# A nanobody against Asgard translation initiation factor 1A

The surface this nanobody covered lay mostly on the β-strands of translation initiation factor 1A from the Asgard group, where greasy side chains sat among charged ones.

Here is the target: MSPRRKDSSETETFRVRTPRRQDGEIFGIIIQMLGHDRVRVRCEDEEIRVGRIPGRMKKRVWMRVGDTVLVVPWAFQSDEKCDVVWRYRNNEIEWLKSRGILKMF

And here is the starting nanobody: QVQLQESGGGLVQAGGSLRLSCVASGRSIKDDVLVWFRQAPGKERKFVAAITGTLTFYAESVKGRFTISRDNAKNTVHLQMNSLKPEDTAVYYCHSLPNGDDGHYWGKGTQVTVSS

Structure prediction before any mutation:
């Protein structure tokens, strides 16, 4: 859910995306780059999945081993495959940890 | 194709230490993600620790007590387990995730038993 403001500015709207649990979103950490727009992700439910990076993110978001991401397991092979839907910056990770939303895993 | 052989398990008193080793044969594992899992009787297999390059990752339950490392010259991954608790009792499995494909390989496991 994106915050809405009539008179927004970047200094007033530091907001951190949280997982939409009803949509199957979960946290993960990239542990391996696999090429062909794929990464290996250790997910907070203790599964290790191959994650697909969608084209819109590939062009706009640099990902590397160690990055915290948000993923959605696939409906089929849900313990093996996921889509990457978000990559967090360091200040966002700190915010999530301070609020108890992201546990170290 | 790789074969993984764990060793170093055994019976130890609570508060003690063990060092697990996993030796790989058939190919080099220097570019793999290497993982330790454990499985207690009647329970699901659970993540313990992983190493990718020089980065390491730990389950919360073992953080600060266990250390994963690798020795690429010996094609080996280790798990140093300190301050062991009865809850750590399980079969420990070495797991290799090769670079560049979806394959994965498992060792046969080594039993760790921590008595109180």
């Amino acid at each position: 859910m994106s915050p809405r403001r009539k008179d927004s500015s970047e200094t007033e709207t530091f907001r951190v995306r949280t997982p939409r649990r009803q949509d199957g979103e979960i946290f993960g950490i990239i542990i391996q780059m696999l090429g062909h727009d794929r990464v290996r992700v250790r997910c907070e439910d203790e599964e290790i999945r191959v994650g697909r990076i969608p084209g819109r993110m590939k062009k706009r978001v640099w990902m590397r081993v160690g990055d915290t991401v948000l993923v959605v397991p696939w409906a089929f092979q849900s313990d093996e495959k996921c889509d990457v839907v978000w990559r967090y910056r360091n200040n966002e990770i700190e915010w999530l940890k301070s609020r108890g939303i992201l546990k170290m895993f | 194709q790789v074969q993984l052989q764990e060793s170093g398990g055994g019976l130890v008193q609570a508060g003690g230490s063990l060092r697990l080793s996993c030796v790989a044969s058939g190919r080099s594992i220097k570019d793999d993600v290497l993982v330790w899992f454990r499985q207690a009787p009647g329970k699901e297999r659970k993540f313990v620790a992983a190493i990718t390059g020089t980065l390491t990752f730990y389950a919360e339950s073992v953080k600060g007590r266990f250390t994963i490392s690798r020795d690429n010259a010996k094609n080996t991954v280790h798990l140093q387990m300190n301050s062991l608790k009865p809850e750590d009792t399980a079969v420990y499995y070495c797991h290799s995730l090769p670079n560049g494909d979806d394959g994965h390989y498992w060792g046969k496991g080594t039993q760790v038993t921590v008595s109180s």

Every structure and outcome here was computed rather than measured, with each swap judged by how the predicted interface fared. Numbering runs sequentially along each chain, with no antibody scheme.

At the outset, the binder's CDR1 rested against target Ile31 and Gln32, and CDR2 covered Ile29, Ile31 and Val65. CDR3 reached Gln32 and Arg40, while the framework met Arg42. Each candidate carried one swap on the incumbent, the best design up to that point.

## p.Pro98Phe

We began in CDR3, where phenylalanine replaced Pro98, whose backbone hydrogen-bonded to target Gln32. Per the model, the swap probably lowered affinity a great deal, and the starting design stayed.

The candidate had no reliable predicted docking. Proline restricts the backbone, so a bulky aromatic residue may have both loosened the loop and crowded it.

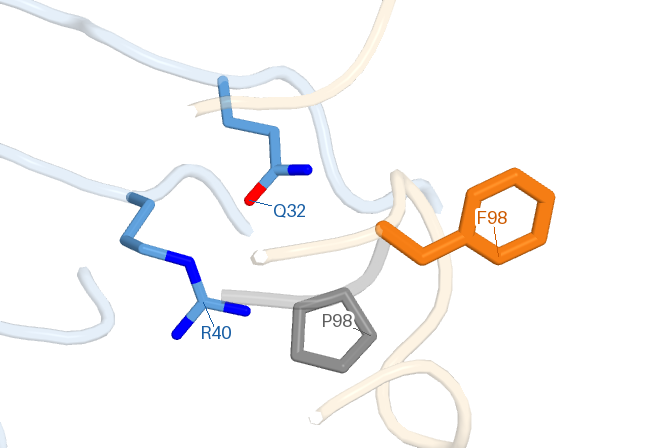
The p.Pro98Phe swap near target Gln32 and Arg40, with the old side chain gray, the new one orange and target residues blue. Here and below, any dashes link polar atoms that lie close in one sampled model; the discussion ignores those that don't recur across predictions.

## p.Thr52Asn

In CDR2, Thr52 lay against target Ile31 and hydrogen-bonded to its backbone. Under p.Thr52Asn, predicted affinity went up, and this candidate became the incumbent.

Asparagine kept the hydrogen bond but gave up the packing. Perhaps its amide met the target backbone at a better angle, though the contacts alone did not explain the gain.

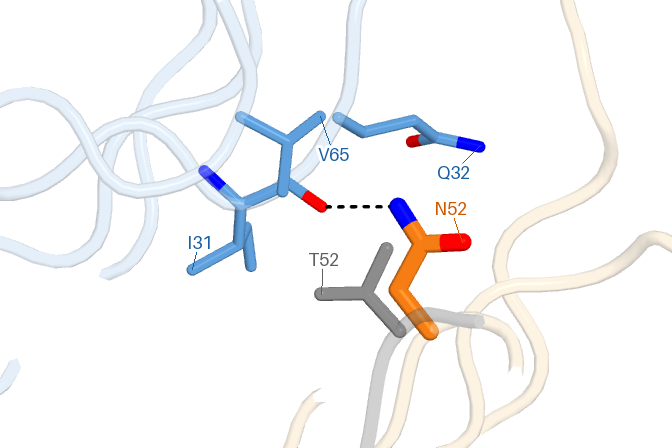
The p.Thr52Asn swap beside target Ile31, Gln32 and Val65.

## p.Leu97Glu

Back in CDR3, Leu97 leaned on target Arg40 and made a backbone hydrogen bond to Gln32. For the p.Leu97Glu variant, we expected binding to be far weaker than the incumbent's.

No trustworthy binding mode emerged. You might think an acid would suit an arginine, but arginine also has a hydrocarbon stem, and leucine's compact, nonpolar shape probably fitted against it better.

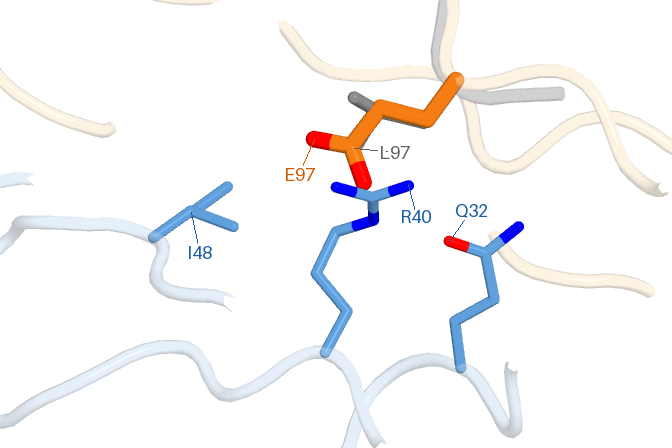
The p.Leu97Glu variant laid onto the earlier design's pose, with target Gln32, Arg40 and Ile48.

## p.Gly103Lys

Further along CDR3, lysine replaced Gly103, which had no lasting contact with the target. The p.Gly103Lys form was predicted to perform far better than the incumbent, and took its place.

The lysine made no stable contact either, but framework Phe47 gained a backbone hydrogen bond to target Glu46. The benefit was presumably indirect: replacing glycine may have steadied the loop, or the positive charge may have offset neighboring aspartates.

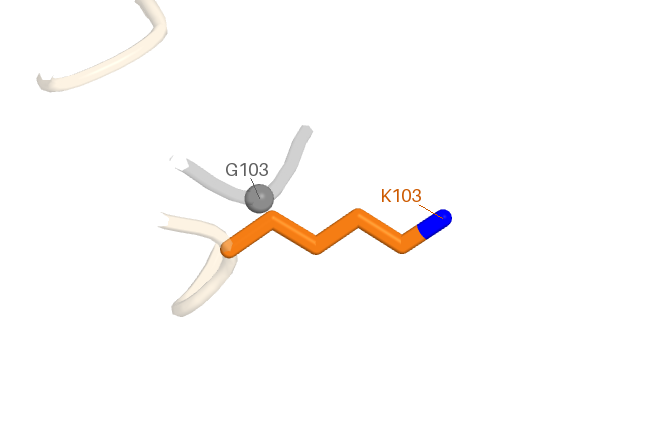
The p.Gly103Lys swap, with no target residue near enough to draw.

## p.Asp102Glu

Next door, the binder's Asp102 formed a salt bridge with target Lys81, and glutamate lengthened it by one methylene. With p.Asp102Glu in place, the modelled target was engaged far worse than by the incumbent.

Glu102 held no persistent contact. Keeping the charge was apparently not enough, and in this loop the carboxylate may have been out of position to pair with the lysine.

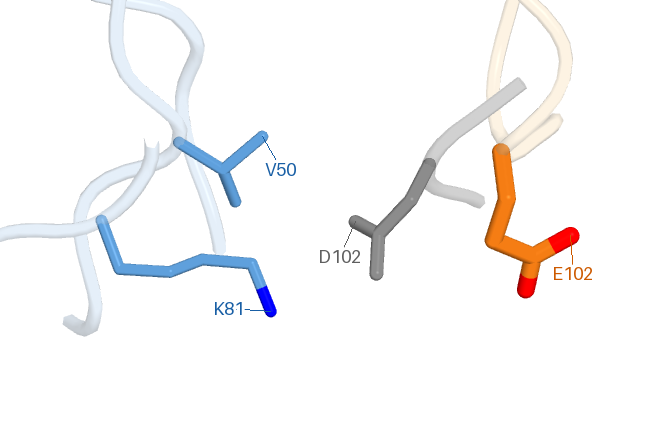
The p.Asp102Glu swap with target Val50 and Lys81.

## p.Pro98His

In the incumbent, the backbone of Pro98 hydrogen-bonded to target Arg40. In the p.Pro98His variant, predicted recognition of the target was much poorer, so proline stayed.

Histidine only grazed Arg40, and the bond was gone. Together with the phenylalanine result, this suggested that the loop depended on proline's shape or lacked room for an aromatic ring.

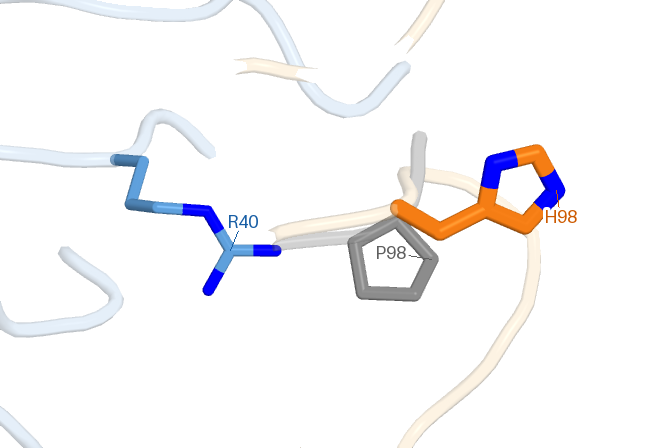
The p.Pro98His swap next to target Arg40.

## p.Asp101Thr

Asp101, also in CDR3, just brushed target Arg38 and Arg40 before threonine replaced it. Per the model, the swap probably boosted affinity, and we carried it forward along with Asn52 and Lys103.

The backbones of both Thr101 and Asp102 now hydrogen-bonded to Arg40. A small, neutral residue seems to have let the loop settle around that arginine, which was worth more than a loosely placed negative charge.

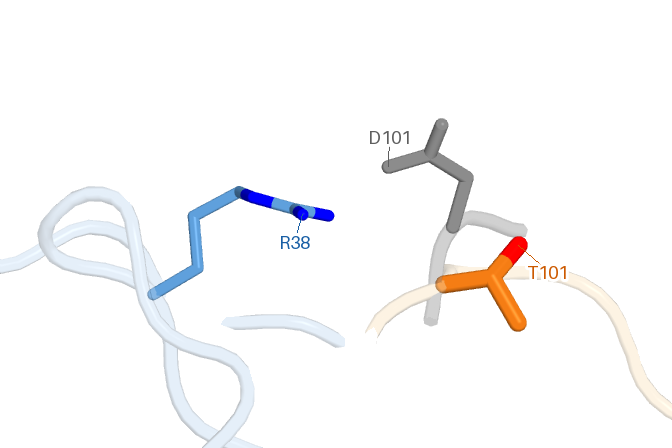
The p.Asp101Thr swap near target Arg38.

## p.Asn99Gln

Asn99 in CDR3 made only glancing contact with target Gln32 and Met33. Under p.Asn99Gln, computed affinity held about steady, and the incumbent remained.

Glutamine skimmed the same residues. With so little resting on this amide, its extra reach probably made no difference.

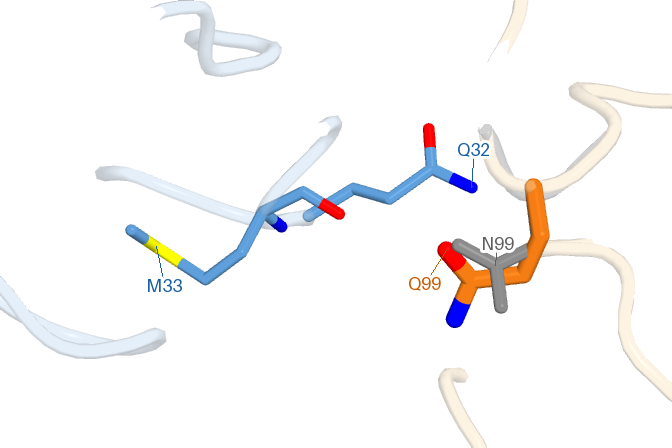
The p.Asn99Gln swap alongside target Gln32 and Met33.

## p.Phe57Trp

Over in CDR2, Phe57 sat on a hydrophobic patch formed by target Ile29, Ile31 and Val65. For the p.Phe57Trp variant, we expected binding roughly on par with the incumbent's, so phenylalanine stayed.

Tryptophan kept Ile31 and Val65 but let go of Ile29. Its broad, mostly nonpolar ring probably covered the patch well enough to compensate.

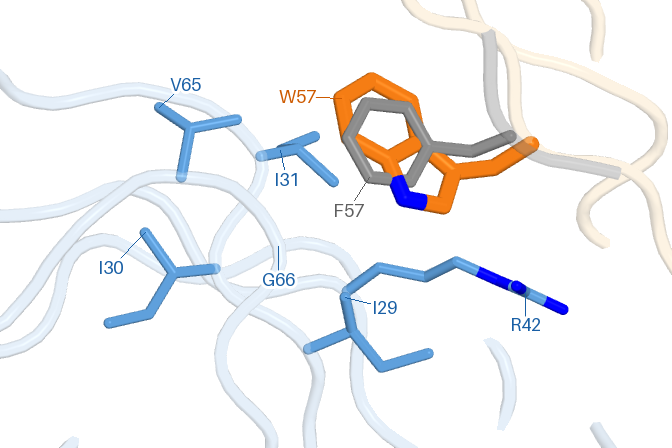
The p.Phe57Trp swap with target Ile29, Ile30, Ile31, Arg42, Val65 and Gly66.

## p.Asp102Gln

By now the binder's Asp102 touched target Val50, bonded to Arg40 through its backbone and still bridged to Lys81. Against the modelled target, the p.Asp102Gln form performed about on a par with the incumbent, which we kept.

Glutamine preserved the Arg40 and Val50 contacts and met Lys81 with a hydrogen bond. So a polar partner seemed sufficient, charged or not. Notice that glutamine is as long as glutamate, so length alone could not explain that earlier loss. Glutamate, however, had been tried beside Asp101, and glutamine beside Thr101.

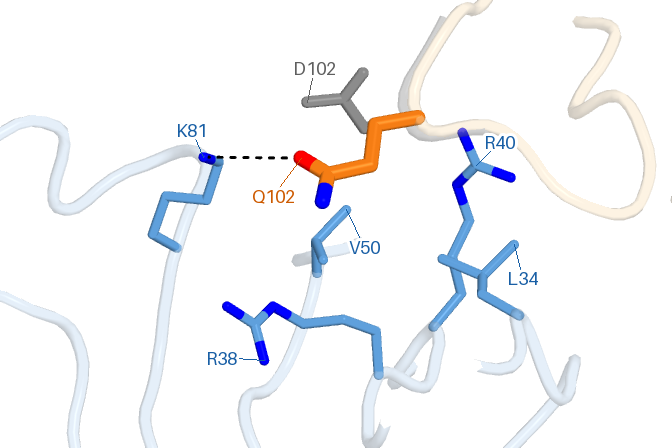
The p.Asp102Gln swap among target Leu34, Arg38, Arg40, Val50 and Lys81.

## p.Leu97Tyr

The binder's Leu97 now nestled against target Arg40 and Ile48, its backbone still bonded to Gln32. With p.Leu97Tyr in place, the target was predicted to be engaged far worse than by the incumbent.

Tyrosine kept those local contacts, but the binder shifted, and Pro98, Asp102 and Lys103 all lost their backbone hydrogen bonds to Arg40. The larger ring likely levered the loop away. With glutamate also disfavored, this site appeared to need both leucine's size and its nonpolar character.

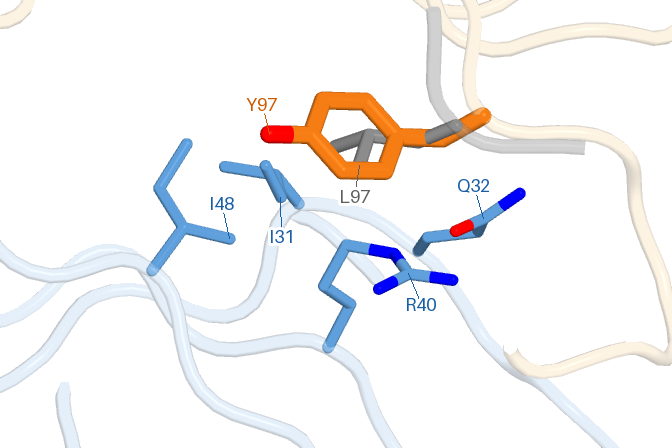
The p.Leu97Tyr swap with target Ile31, Gln32, Arg40 and Ile48.

## p.Asn52Tyr

In CDR2, Asn52 hydrogen-bonded to the backbone of target Ile31. In the p.Asn52Tyr variant, computed recognition was far poorer, and asparagine stayed.

The candidate could not be placed on the target with any certainty. Threonine and asparagine both offer a polar group at short range, whereas tyrosine holds its hydroxyl beyond a rigid ring that probably did not fit.

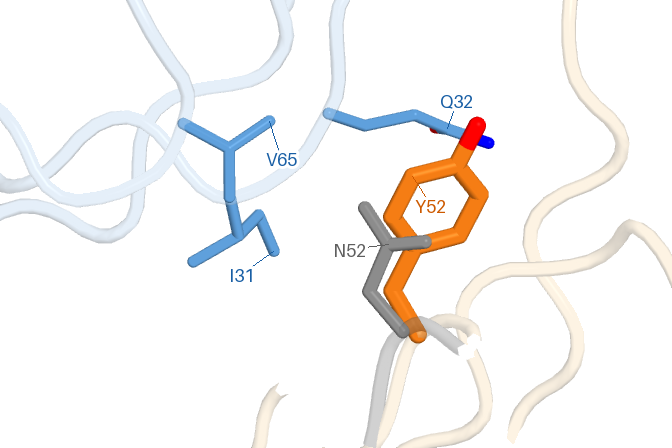
The p.Asn52Tyr variant laid onto the earlier design's pose, with target Ile31, Gln32 and Val65.

## p.Thr101Ser

The binder's Thr101 bonded to target Arg40 through its backbone, and serine trimmed away its methyl group. Per the model, the swap probably did not alter affinity much, so we kept threonine.

Serine made the same bond. That fitted the idea that the backbone did the work here, with either small, neutral side chain allowing it.

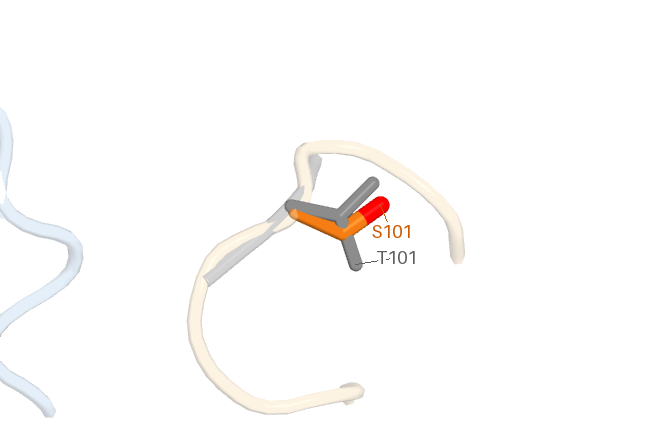
The p.Thr101Ser swap, with no target residue close enough to be drawn.

## p.Tyr58Glu

Tyr58 in CDR2 had only faint contact with target Arg42 and Phe105. Under p.Tyr58Glu, predicted affinity stayed about level, and the incumbent stood.

Glutamate touched the same residues just as lightly, forming no salt bridge with Arg42. The position was probably too peripheral for even this change in chemistry to matter.

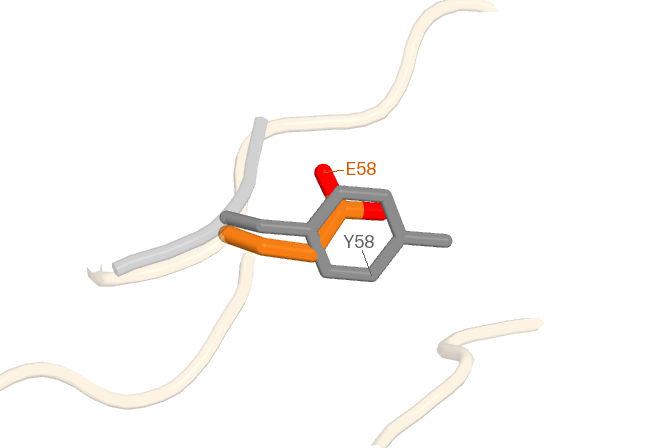
The p.Tyr58Glu swap, shown without target residues because none lay close enough.

## p.Gly100Ala

Gly100 in CDR3 lightly brushed target Leu34, and alanine added a methyl group. For the p.Gly100Ala variant, we expected much weaker binding than the incumbent's.

Alanine brushed Leu34 too, so the contacts offered no explanation. Glycine can adopt backbone angles that strain other residues, and the loop may have needed that freedom here.

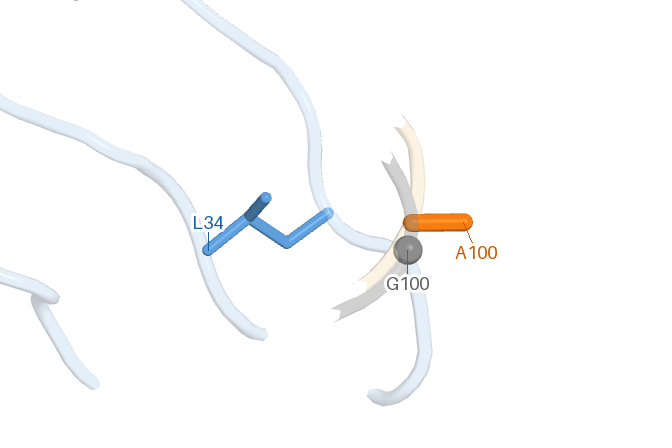
The p.Gly100Ala swap near target Leu34.

## p.Phe57Tyr

Tyrosine added a hydroxyl to the binder's Phe57, the ring covering target Ile29, Ile31 and Val65. The p.Phe57Tyr form was predicted to perform far worse than the incumbent.

Tyrosine retained only Ile31, and the binder's Leu55 also lost Val65. A new contact between framework Phe47 and target Glu46 did not compensate. Since the larger tryptophan had been tolerated, the likely trouble was a polar hydroxyl at the ring's tip meeting a greasy patch.

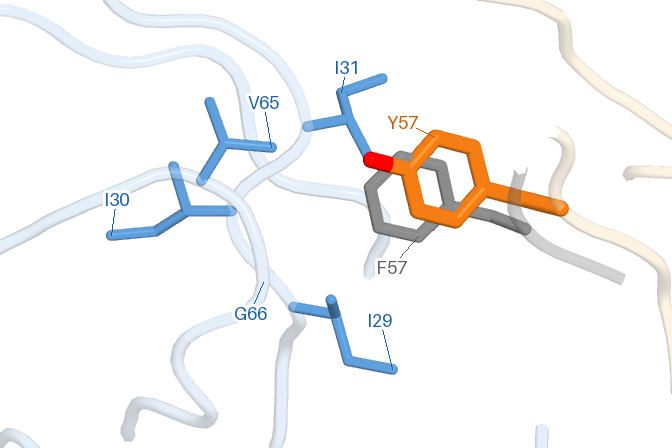
The p.Phe57Tyr swap with target Ile29, Ile30, Ile31, Val65 and Gly66.

## The design carrying p.Thr52Asn, p.Asp101Thr and p.Gly103Lys

The best design overall combined these three swaps. Its predicted binding was far better than the starting nanobody's, and its interface was modelled with confidence.

Here is its sequence: QVQLQESGGGLVQAGGSLRLSCVASGRSIKDDVLVWFRQAPGKERKFVAAINGTLTFYAESVKGRFTISRDNAKNTVHLQMNSLKPEDTAVYYCHSLPNGTDKHYWGKGTQVTVSS

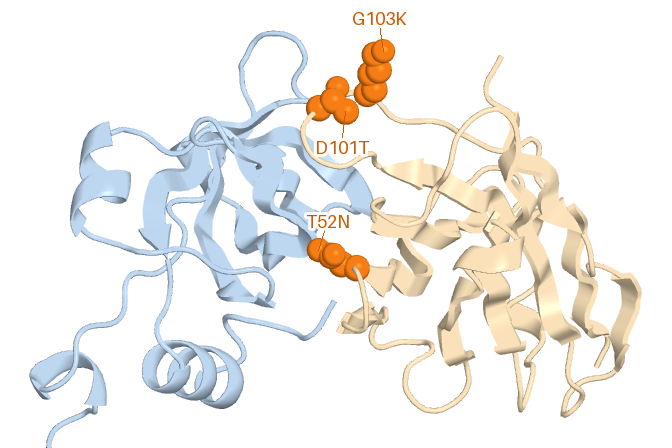
The final complex, with the target pale blue, the binder pale orange and side chains that differ from the start as orange spheres.

## What this target wanted

The predictions favored a CDR3 shaped to present its backbone to the target. Leu97 and Pro98 bonded to target Gln32, while Pro98, Thr101, Asp102 and Lys103 gathered around Arg40. That arrangement did best with leucine at 97, proline at 98, glycine at 100, a small neutral residue at 101 and lysine rather than glycine at 103. At 102, aspartate or glutamine could partner target Lys81.

In CDR2, they favored a short polar residue at 52, preferably asparagine, to meet the backbone of target Ile31. They also favored phenylalanine or tryptophan at 57 over the hydrophobic patch, with Leu55 alongside. Binder positions 58 and 99 tolerated the swaps tried.

The framework contributed too, though it was never varied: Phe37 and Phe47 lay against target Ile48, and Arg45 formed a salt bridge with target Glu47.

What the predictions warned against was an aromatic ring at binder position 52, 97 or 98, glutamate at 97 or (at least beside Asp101) at 102, and even small additions such as a methyl at 100 or a ring hydroxyl at 57.